A valine on one strand of thioredoxin from flowering plants (Mesangiospermae) is touched by all three CDR loops of the starting nanobody. Hydrophobic side chains lie around it, with charged residues and loops at the edges of the site. Every structure and binding outcome here comes from computation, and none from experiment.

Target: MGANFSMVESESGPSRVVIDFSATWCGPCQFIEPTFKELSSKYTNVDFVKIDVDELEAVAQEFAVEAMPTFIFVKKGKVVDKVVGARKDELQTKIEKHRT

Starting nanobody: EVQLVESGGGLVQAGGSLRLFCAASGFTLSNFAVAWLRQAPGKRREWVALIFRGGSAGYADSVKDRFTISRDNAKNTVSLQMNSLKPEDTAIYFCARLGPTEPPLWGQGTQVTVSS

The predicted pose of the binder on its target:
Amino acid sequence: MGANFSMVESESGPSRVVIDFSATWCGPCQFIEPTFKELSSKYTNVDFVKIDVDELEAVAQEFAVEAMPTFIFVKKGKVVDKVVGARKDELQTKIEKHRT
Amino acid sequence: EVQLVESGGGLVQAGGSLRLFCAASGFTLSNFAVAWLRQAPGKRREWVALIFRGGSAGYADSVKDRFTISRDNAKNTVSLQMNSLKPEDTAIYFCARLGPTEPPLWGQGTQVTVSS
Repeated sequence: MGANFSMVESESGPSRVVIDFSATWCGPCQFIEPTFKELSSKYTNVDFVKIDVDELEAVAQEFAVEAMPTFIFVKKGKVVDKVVGARKDELQTKIEKHRT
Repeated sequence: EVQLVESGGGLVQAGGSLRLFCAASGFTLSNFAVAWLRQAPGKRREWVALIFRGGSAGYADSVKDRFTISRDNAKNTVSLQMNSLKPEDTAIYFCARLGPTEPPLWGQGTQVTVSS
């Protein structure tokens, strides 16, 4: 991961983050978006954030995102995992793996 | 009306400090991540900082250890404390609200000018 990302931990709120890098023109992104929304409602101790690569190109470049969708997992200020592509089962499996 | 408004920009000498605010109206900002980006004349927009819903924050290397992003949920704001300012920090600063499925909501920007 080539991300230039430094974390300051908070004592309150979710300490786990899943970042969905996507684009409105991306068919696979549209396909998995309902699943991402459902998961965000199910795992309330995880912070789910969508970053549109056209609107926030600078952030996508900092995370070295090369394909859409890409899901980046952040735990305690570090990138700990990722899922490339609209892989619903892998996405949920990795949320479960990292949410605690 | 749902909007973000940036404030706190201005003219400051190199080495000085400024605090920017990103204020939300019409919605609860504590439910969202917030990013600060900046754009200098003739340059591409660049990322500055990001704060997640839980308060964890990330910084671009160029501002690390000089800038601090924080949230004040009681005031429905996010702020960017900018210390040890340099002329290269001169830019229009924008904040953006980021949710799990929502498109980004942008503020209009606030000008920061750092004189040498």

Residues are numbered sequentially along each chain, without an antibody numbering scheme. The valine is target Val49. Each trial changes the best binder so far, called the incumbent, and is compared with it.

Problem 1. What does P104T, in CDR3, do to the starting design?

Solution. Predicted affinity rises, and this design becomes the incumbent. Binder Pro104 rests against target Glu55 and Leu56, whereas threonine hydrogen-bonds to Glu55. Proline has no donor to offer an acidic residue, so the new bond plausibly explains the gain.

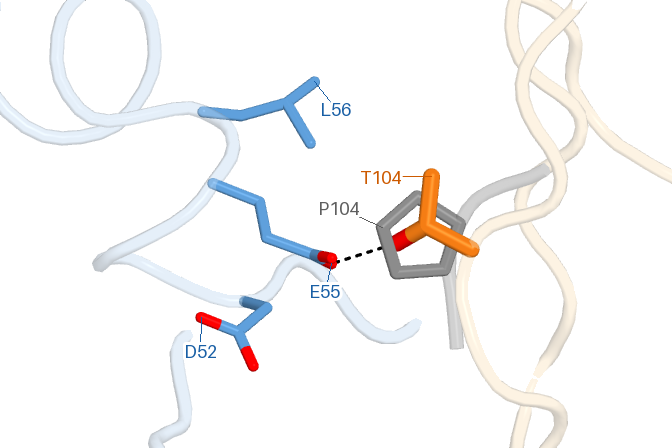
P104T beside target Asp52, Glu55 and Leu56, with the old side chain gray, the new one orange and target residues blue. The close-ups each come from a single predicted structure, whose polar contacts are dashed; some don't hold up in repeat predictions, and the text doesn't count them.

Problem 2. What follows from G54A and G58L in CDR2, with T104M in CDR3?

Solution. The modelled interaction holds level, and the incumbent stays. Binder Ala54 adds a backbone hydrogen bond to target Asp47, and binder Leu58 reaches target Phe5, Met7 and Phe63. Methionine trades the bond to target Glu55 for packing on Glu55 and Leu56. Gains and losses may cancel.

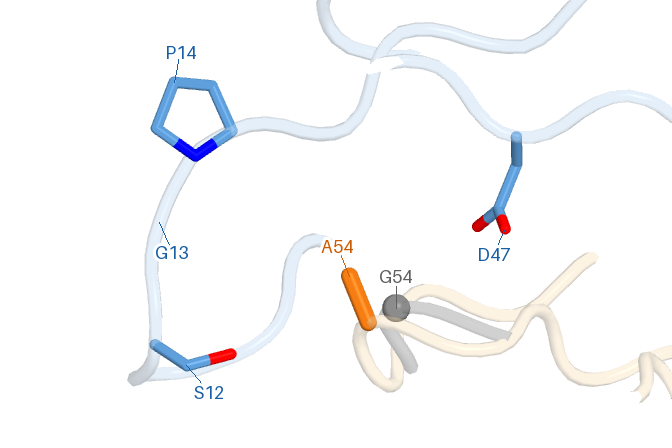
G54A near target Ser12, Gly13, Pro14 and Asp47.

Problem 3. How do R53K and G54R in CDR2 fare alongside E102K in CDR3?

Solution. Predicted affinity falls, so none is kept. Binder Arg53 forms a salt bridge with target Asp47 and hydrogen-bonds to the backbone of target Thr44 and Val46. Lysine loses these links, though the new Arg54 takes over the salt bridge. Binder Lys102 hardly meets the target, and binder Thr101 loses its backbone bond to target Lys50. Moving the arginine along apparently fails to compensate.

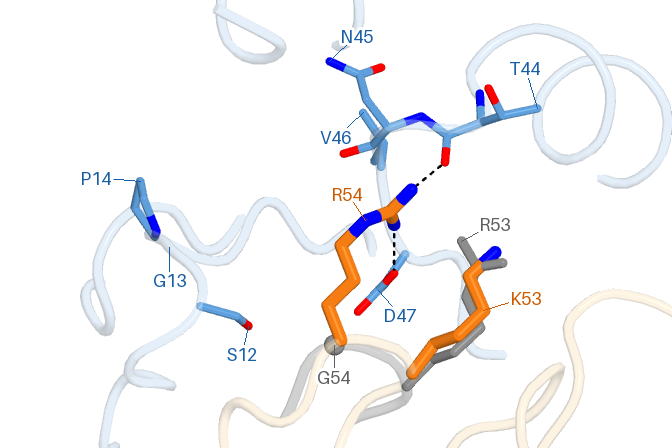
G54R and R53K near target Thr44, Asn45, Val46 and Asp47.

Problem 4. CDR2 receives R53W, S56A and G58D. What happens?

Solution. The modelled interaction gets weaker, and the changes are dropped. The binder adopts a different pose, with Trp53 lying on target Gly13, Pro14, Val17, Ile19 and Val49 instead of pairing with Asp47. Binder Ala56 lacks serine's hydrogen bond to target Ser10, and binder Asp58 meets target Ala58 and Val59. So much moves that no single cause stands out.

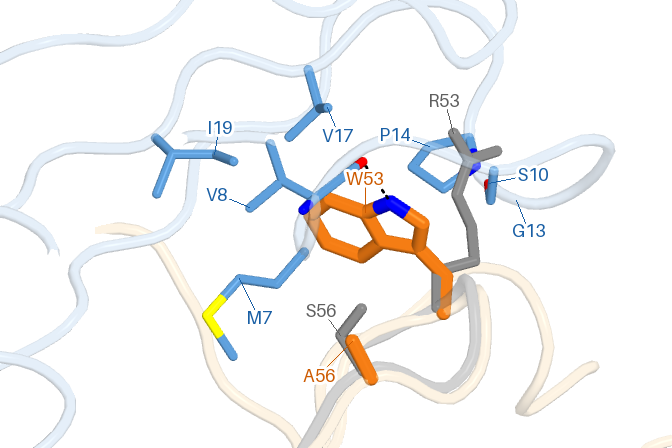
R53W and S56A near target Met7, Pro14, Val17 and Ile19, with the old binder laid onto the new pose.

Problem 5. What is the effect of Y59T alone, in CDR2?

Solution. Predicted affinity is about the same, leaving the incumbent in place. Binder Tyr59 shares a backbone hydrogen bond with target Ser6, while threonine only grazes Asn4 and Ser6. That bond seems to contribute little.

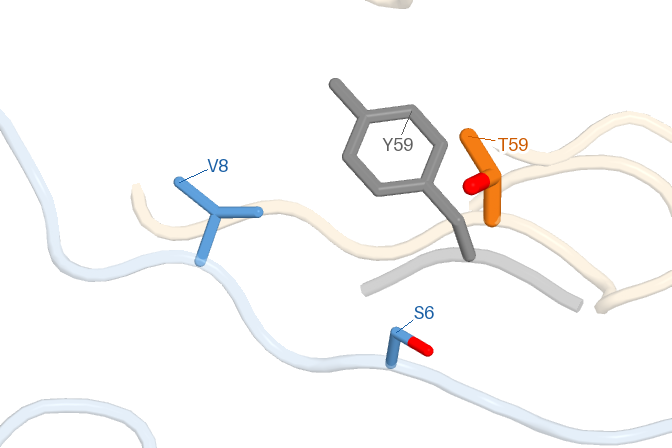
Y59T beside target Ser6 and Val8.

Problem 6. Where does the CDR2 pair G54H and S56T lead?

Solution. Modelled binding barely moves, and neither is retained. Binder His54 keeps the backbone bond to target Ser10, adds one to Ser12, and leans on Ser15 and Asp47. The hydroxyl at binder position 56 switches from target Ser10 to Ser15. Such polar loop contacts may be largely interchangeable.

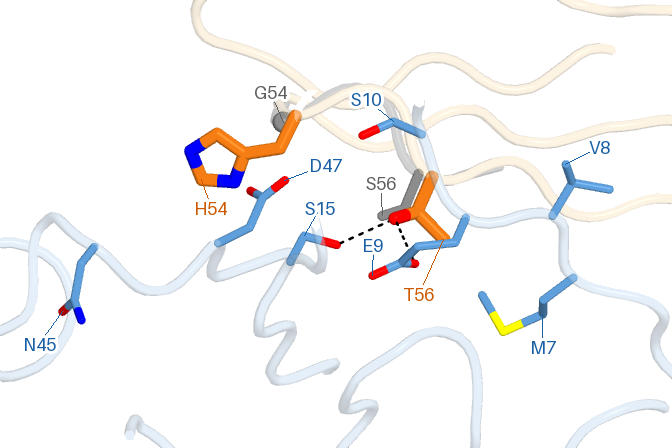
G54H and S56T near target Ser10, Ser15 and Asp47.

Problem 7. What comes of combining S56G and G58L in CDR2?

Solution. There is no clear change in predicted affinity, so the incumbent stands. Binder Leu58 covers target Phe5 and Phe63, a natural match for an aliphatic side chain. However, Gly56 gives up the bond to target Ser10, and binder Trp47 leaves target Phe5, perhaps offsetting the new packing.

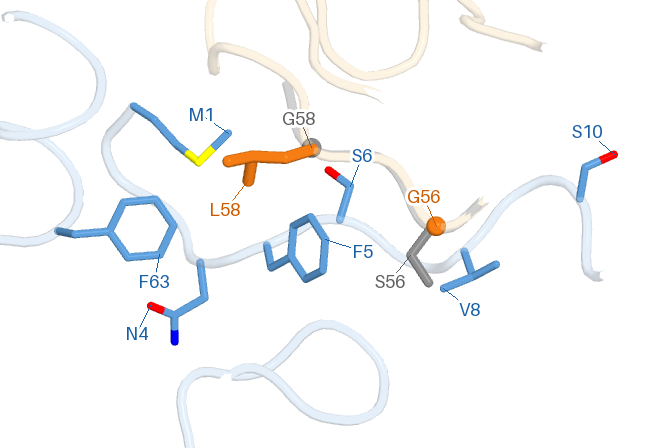
G58L and S56G near target Phe5, Ser10 and Phe63.

Problem 8. How does the binder respond to E102N in CDR3?

Solution. The modelled interaction is essentially unchanged, and Glu102 remains. Asparagine sits against target Lys50, which the glutamate only brushes. Binder Thr101 loses its backbone bond to that lysine and binder Trp106 leaves target Leu56, without evident net cost.

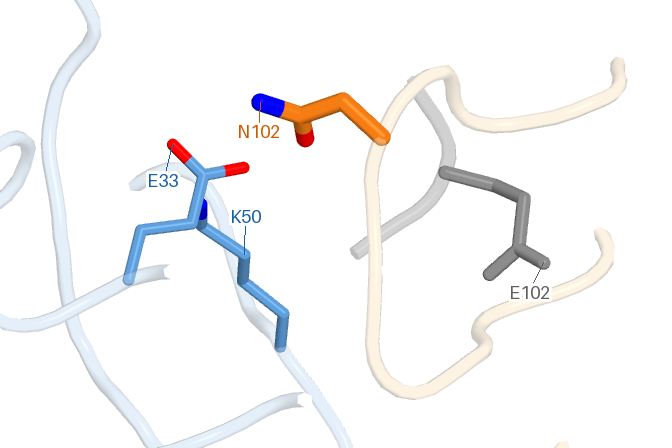
E102N beside target Glu33 and Lys50.

Problem 9. What do F52W and R53H do together in CDR2?

Solution. Predicted affinity falls sharply, and both are discarded. Binder Trp52 touches the same target residues as phenylalanine: Met7, Val17, Ile19 and Val49. Binder His53 hydrogen-bonds to target Asp47 but loses the salt bridge and the bonds to Thr44 and Val46. Either that loss or a poorer fit of the larger ring could be responsible.

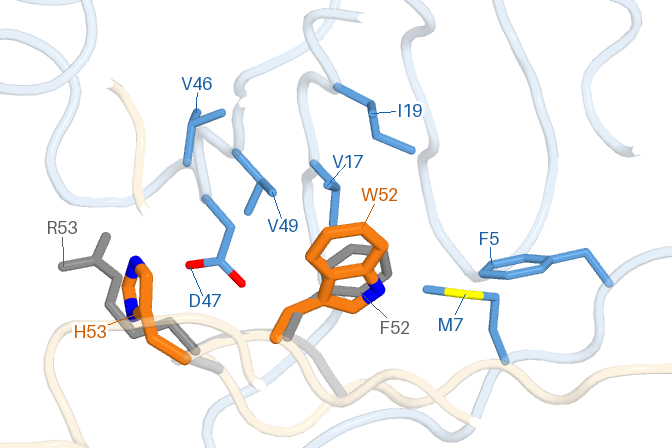
F52W and R53H near target Val17, Ile19, Asp47 and Val49.

Problem 10. What results from F52Y and R53G in CDR2, plus G99R in CDR3?

Solution. The modelled interaction gets much weaker, and the incumbent is kept. No reliable pose emerges, so new contacts cannot be read. Possible causes include a hydroxyl facing the target's hydrophobic patch, removal of the arginine that pairs with target Asp47, and a positive charge placed beside target Lys50.

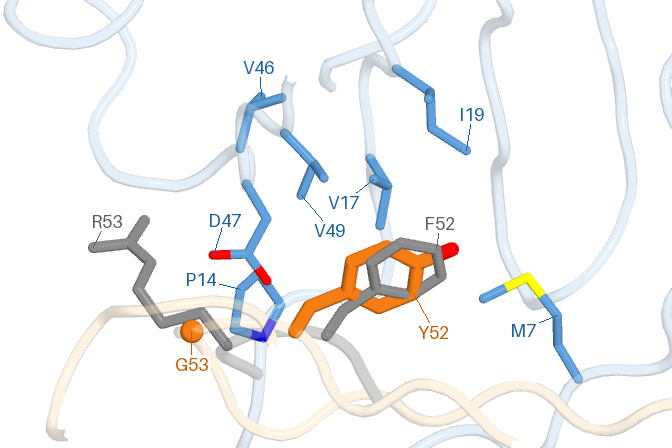
F52Y and R53G with target Val17, Ile19, Asp47 and Val49.

Problem 11. How does a design with G54M and A57W in CDR2 and P100W in CDR3 compare?

Solution. It is far weaker in predicted affinity and is set aside. Binder Met54 shifts from target Ser10 toward Asn45, Val46 and Asp47. Binder Trp57 touches target Val8 but loses alanine's backbone bond to it, and binder Trp100 spreads beyond target Phe48 to Lys37 and Ser40. Binder Thr101 also loses its bond to target Lys50. The added bulk may disturb backbone pairing.

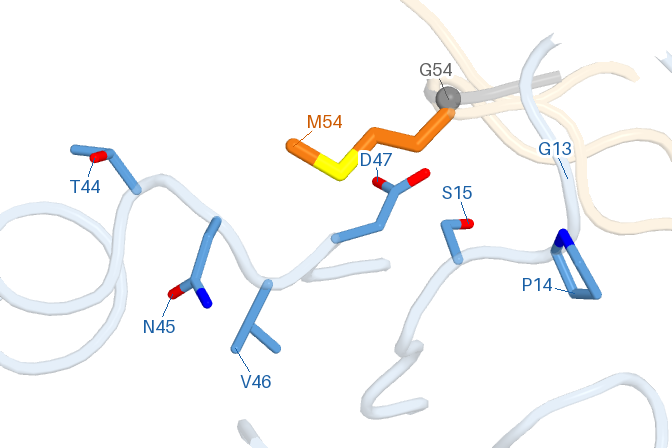
G54M near target Asn45, Val46 and Asp47.

Problem 12. What is the outcome of F52L and Y59R in CDR2, with P100R in CDR3?

Solution. A large fall in predicted affinity leaves the incumbent in place. Binder Leu52 retains only target Val17 from phenylalanine's patch. Binder Arg59 loses the bond to target Ser6, and binder Arg100 lies on target Ser40 and Phe48 while Thr101 lets go of target Lys50. Since the Ser6 and Lys50 bonds prove dispensable in trials 5 and 8, the reduced hydrophobic cover is a reasonable suspect.

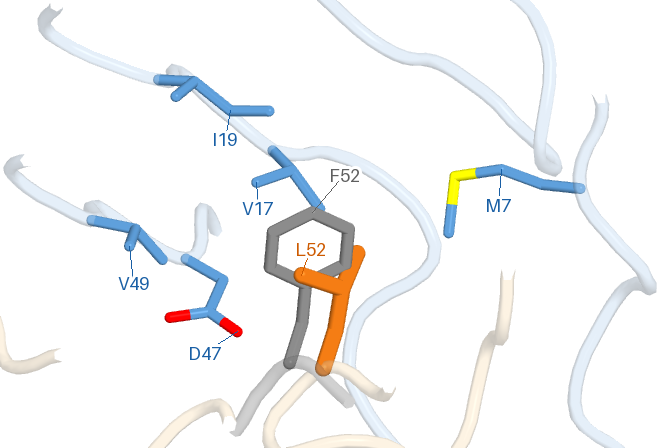
F52L beside target Met7, Val17, Ile19 and Val49.

Problem 13. What happens when G54N accompanies G58L in CDR2?

Solution. The modelled interaction gets stronger, making this the incumbent. Binder Asn54 hydrogen-bonds to the backbone of target Pro14, replacing glycine's bond to Ser10, and binder Leu58 settles against target Phe63. Binder Trp47 moves onto target Leu56 as binder Leu37 and Leu98 leave it. G58L brings no net gain in its earlier combinations, so asparagine may matter, but neither change is tested alone.

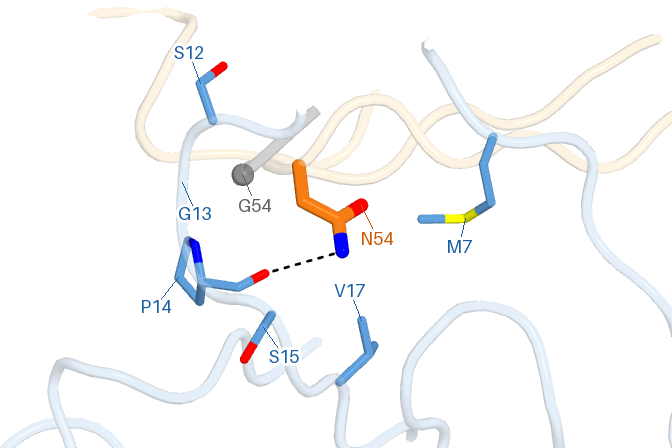
G54N near target Ser12, Gly13, Pro14 and Ser15.

Problem 14. What do A57L and L58R in CDR2 do along with L98F in CDR3?

Solution. Predicted affinity drops steeply, and all are rejected. The pose shifts, binder position 57 loses its backbone bond, now to target Ser6, and binder Asn54 loses its bond to target Pro14. Binder Arg58 scarcely reaches target Phe63, where a charge is probably less suitable than leucine. Binder Phe98 touches target Leu56 as well as Val49, evidently too little to compensate.

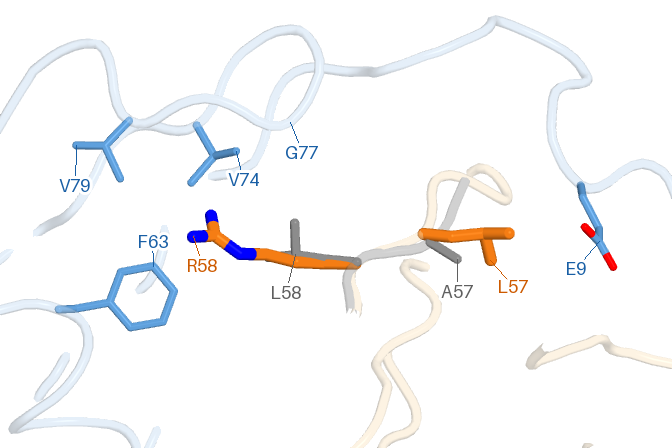
L58R and A57L with target Phe63, Val74 and Gly77, the old binder laid onto the new pose.

Problem 15. How does F32H in CDR1 fare with G99A and P100A in CDR3?

Solution. Predicted affinity rises, and all three changes join the incumbent. Binder position 32 has no stable target contact before or after. Binder Ala99 preserves the backbone bond with target Lys50, and binder Ala100 keeps target Phe48 while leaving Ser40. Binder Leu37 and Leu98 regain target Leu56, and binder Asn54 reaches target Gly13. The loop may sit better, but the contacts cannot assign credit.

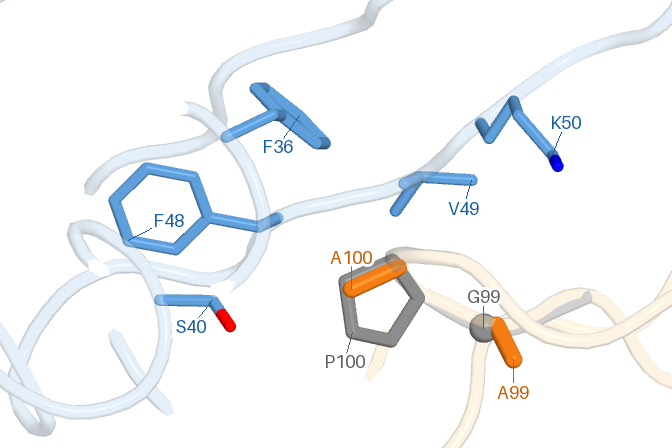
P100A and G99A near target Ser40, Phe48 and Lys50.

Problem 16. What follows from R53N and S56G in CDR2?

Solution. The modelled interaction becomes far weaker, so neither survives. Binder Asn53 hydrogen-bonds to target Asp47 but lacks arginine's charge, its backbone bond to Asp47 and its reach to Pro14. Binder position 56 is barely in contact either way, and S56G appears in a neutral trial earlier, which points toward the loss of arginine.

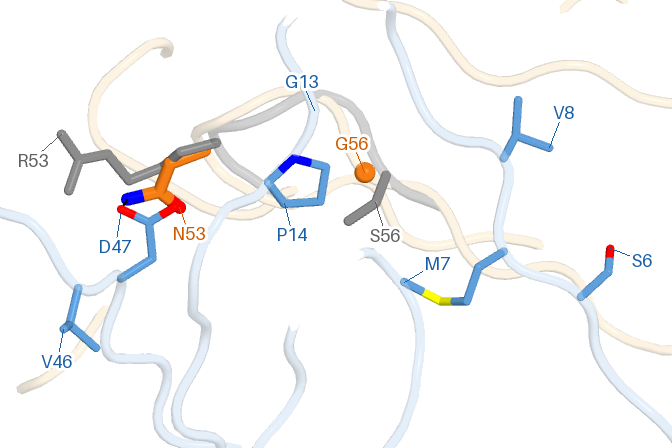
R53N and S56G near target Val8, Pro14 and Asp47.

Problem 17. What does A35Q, in CDR1, do by itself?

Solution. Predicted affinity falls a long way, and alanine stays. Both side chains only skim target Leu56, and glutamine also skims Val59, yet the pose shifts. Binder Trp47 loses target Leu56, binder Phe52 loses target Phe5, and binder Arg53 loses target Pro14. A longer, polar side chain probably fits badly beneath these contacts.

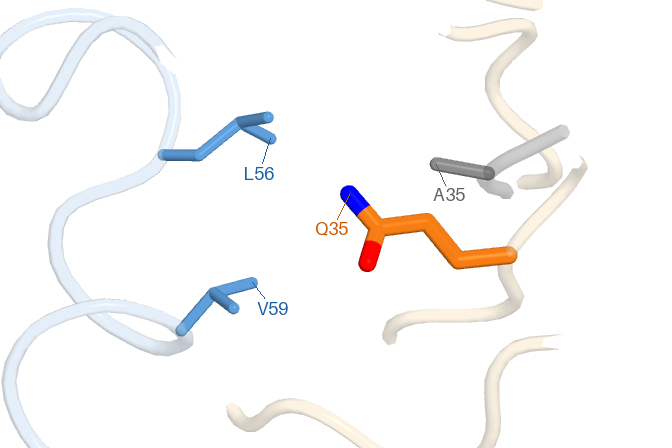
A35Q beside target Leu56 and Val59.

Problem 18. What happens when A99G and T104P restore starting residues in CDR3?

Solution. The modelled interaction weakens, and the incumbent holds. Binder Gly99 keeps the backbone bond with target Lys50, but Pro104 forfeits the hydrogen bond to target Glu55. Binder Trp106 also leaves Glu55, and binder Leu98 leaves target Leu56. This agrees with trial 1, although A99G may contribute.

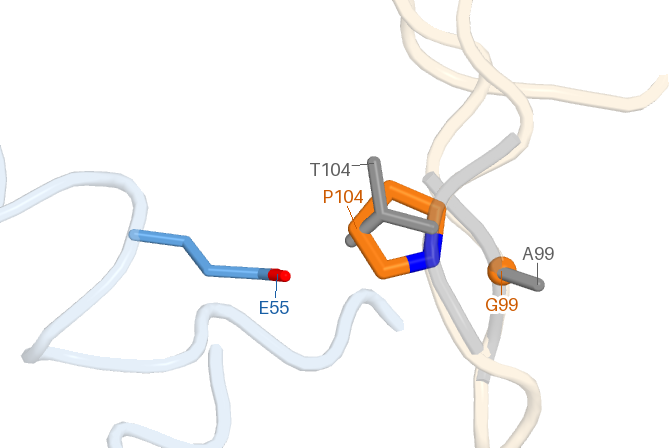
A99G and T104P, with target Glu55.

The best design overall comes from trial 15 and carries F32H, G54N, G58L, G99A, P100A and P104T. Its predicted affinity is far above that of the start, and its interface is modelled with confidence.

Final nanobody: EVQLVESGGGLVQAGGSLRLFCAASGFTLSNHAVAWLRQAPGKRREWVALIFRNGSALYADSVKDRFTISRDNAKNTVSLQMNSLKPEDTAIYFCARLAATEPTLWGQGTQVTVSS

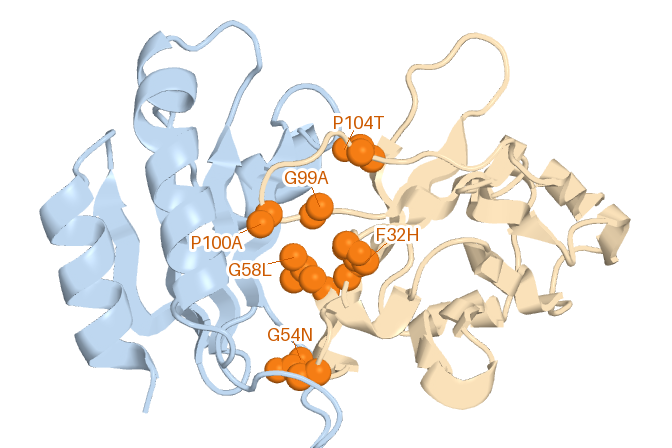
The final complex, with the target pale blue, the binder pale orange and side chains that differ from the start as orange spheres.

The predictions favor a hydrophobic center: binder Phe52 on target Phe5, Val17, Ile19 and Val49, binder Ala33 and Leu98 on Val49, and binder Leu37, Trp47 and Leu98 around target Leu56. Leucine at binder position 58 extends this cover to target Phe63.

At the edges, they favor binder Arg53 against target Asp47 and Pro14, binder Asn54 bonding to the Pro14 backbone, and binder Thr104 bonding to target Glu55. Small residues at binder positions 57, 99 and 100 suit the backbone pairing with target Ser6 and Lys50 and the contact with Phe48. Binder positions 56, 59 and 102 appear more tolerant.

The predictions argue against glutamine at binder position 35, a return to proline at 104, bulky side chains at 57, 99 or 100, and replacing Phe52 or Arg53. Only the findings at 35 and 104 rest on single changes, so the others are inferences from combinations.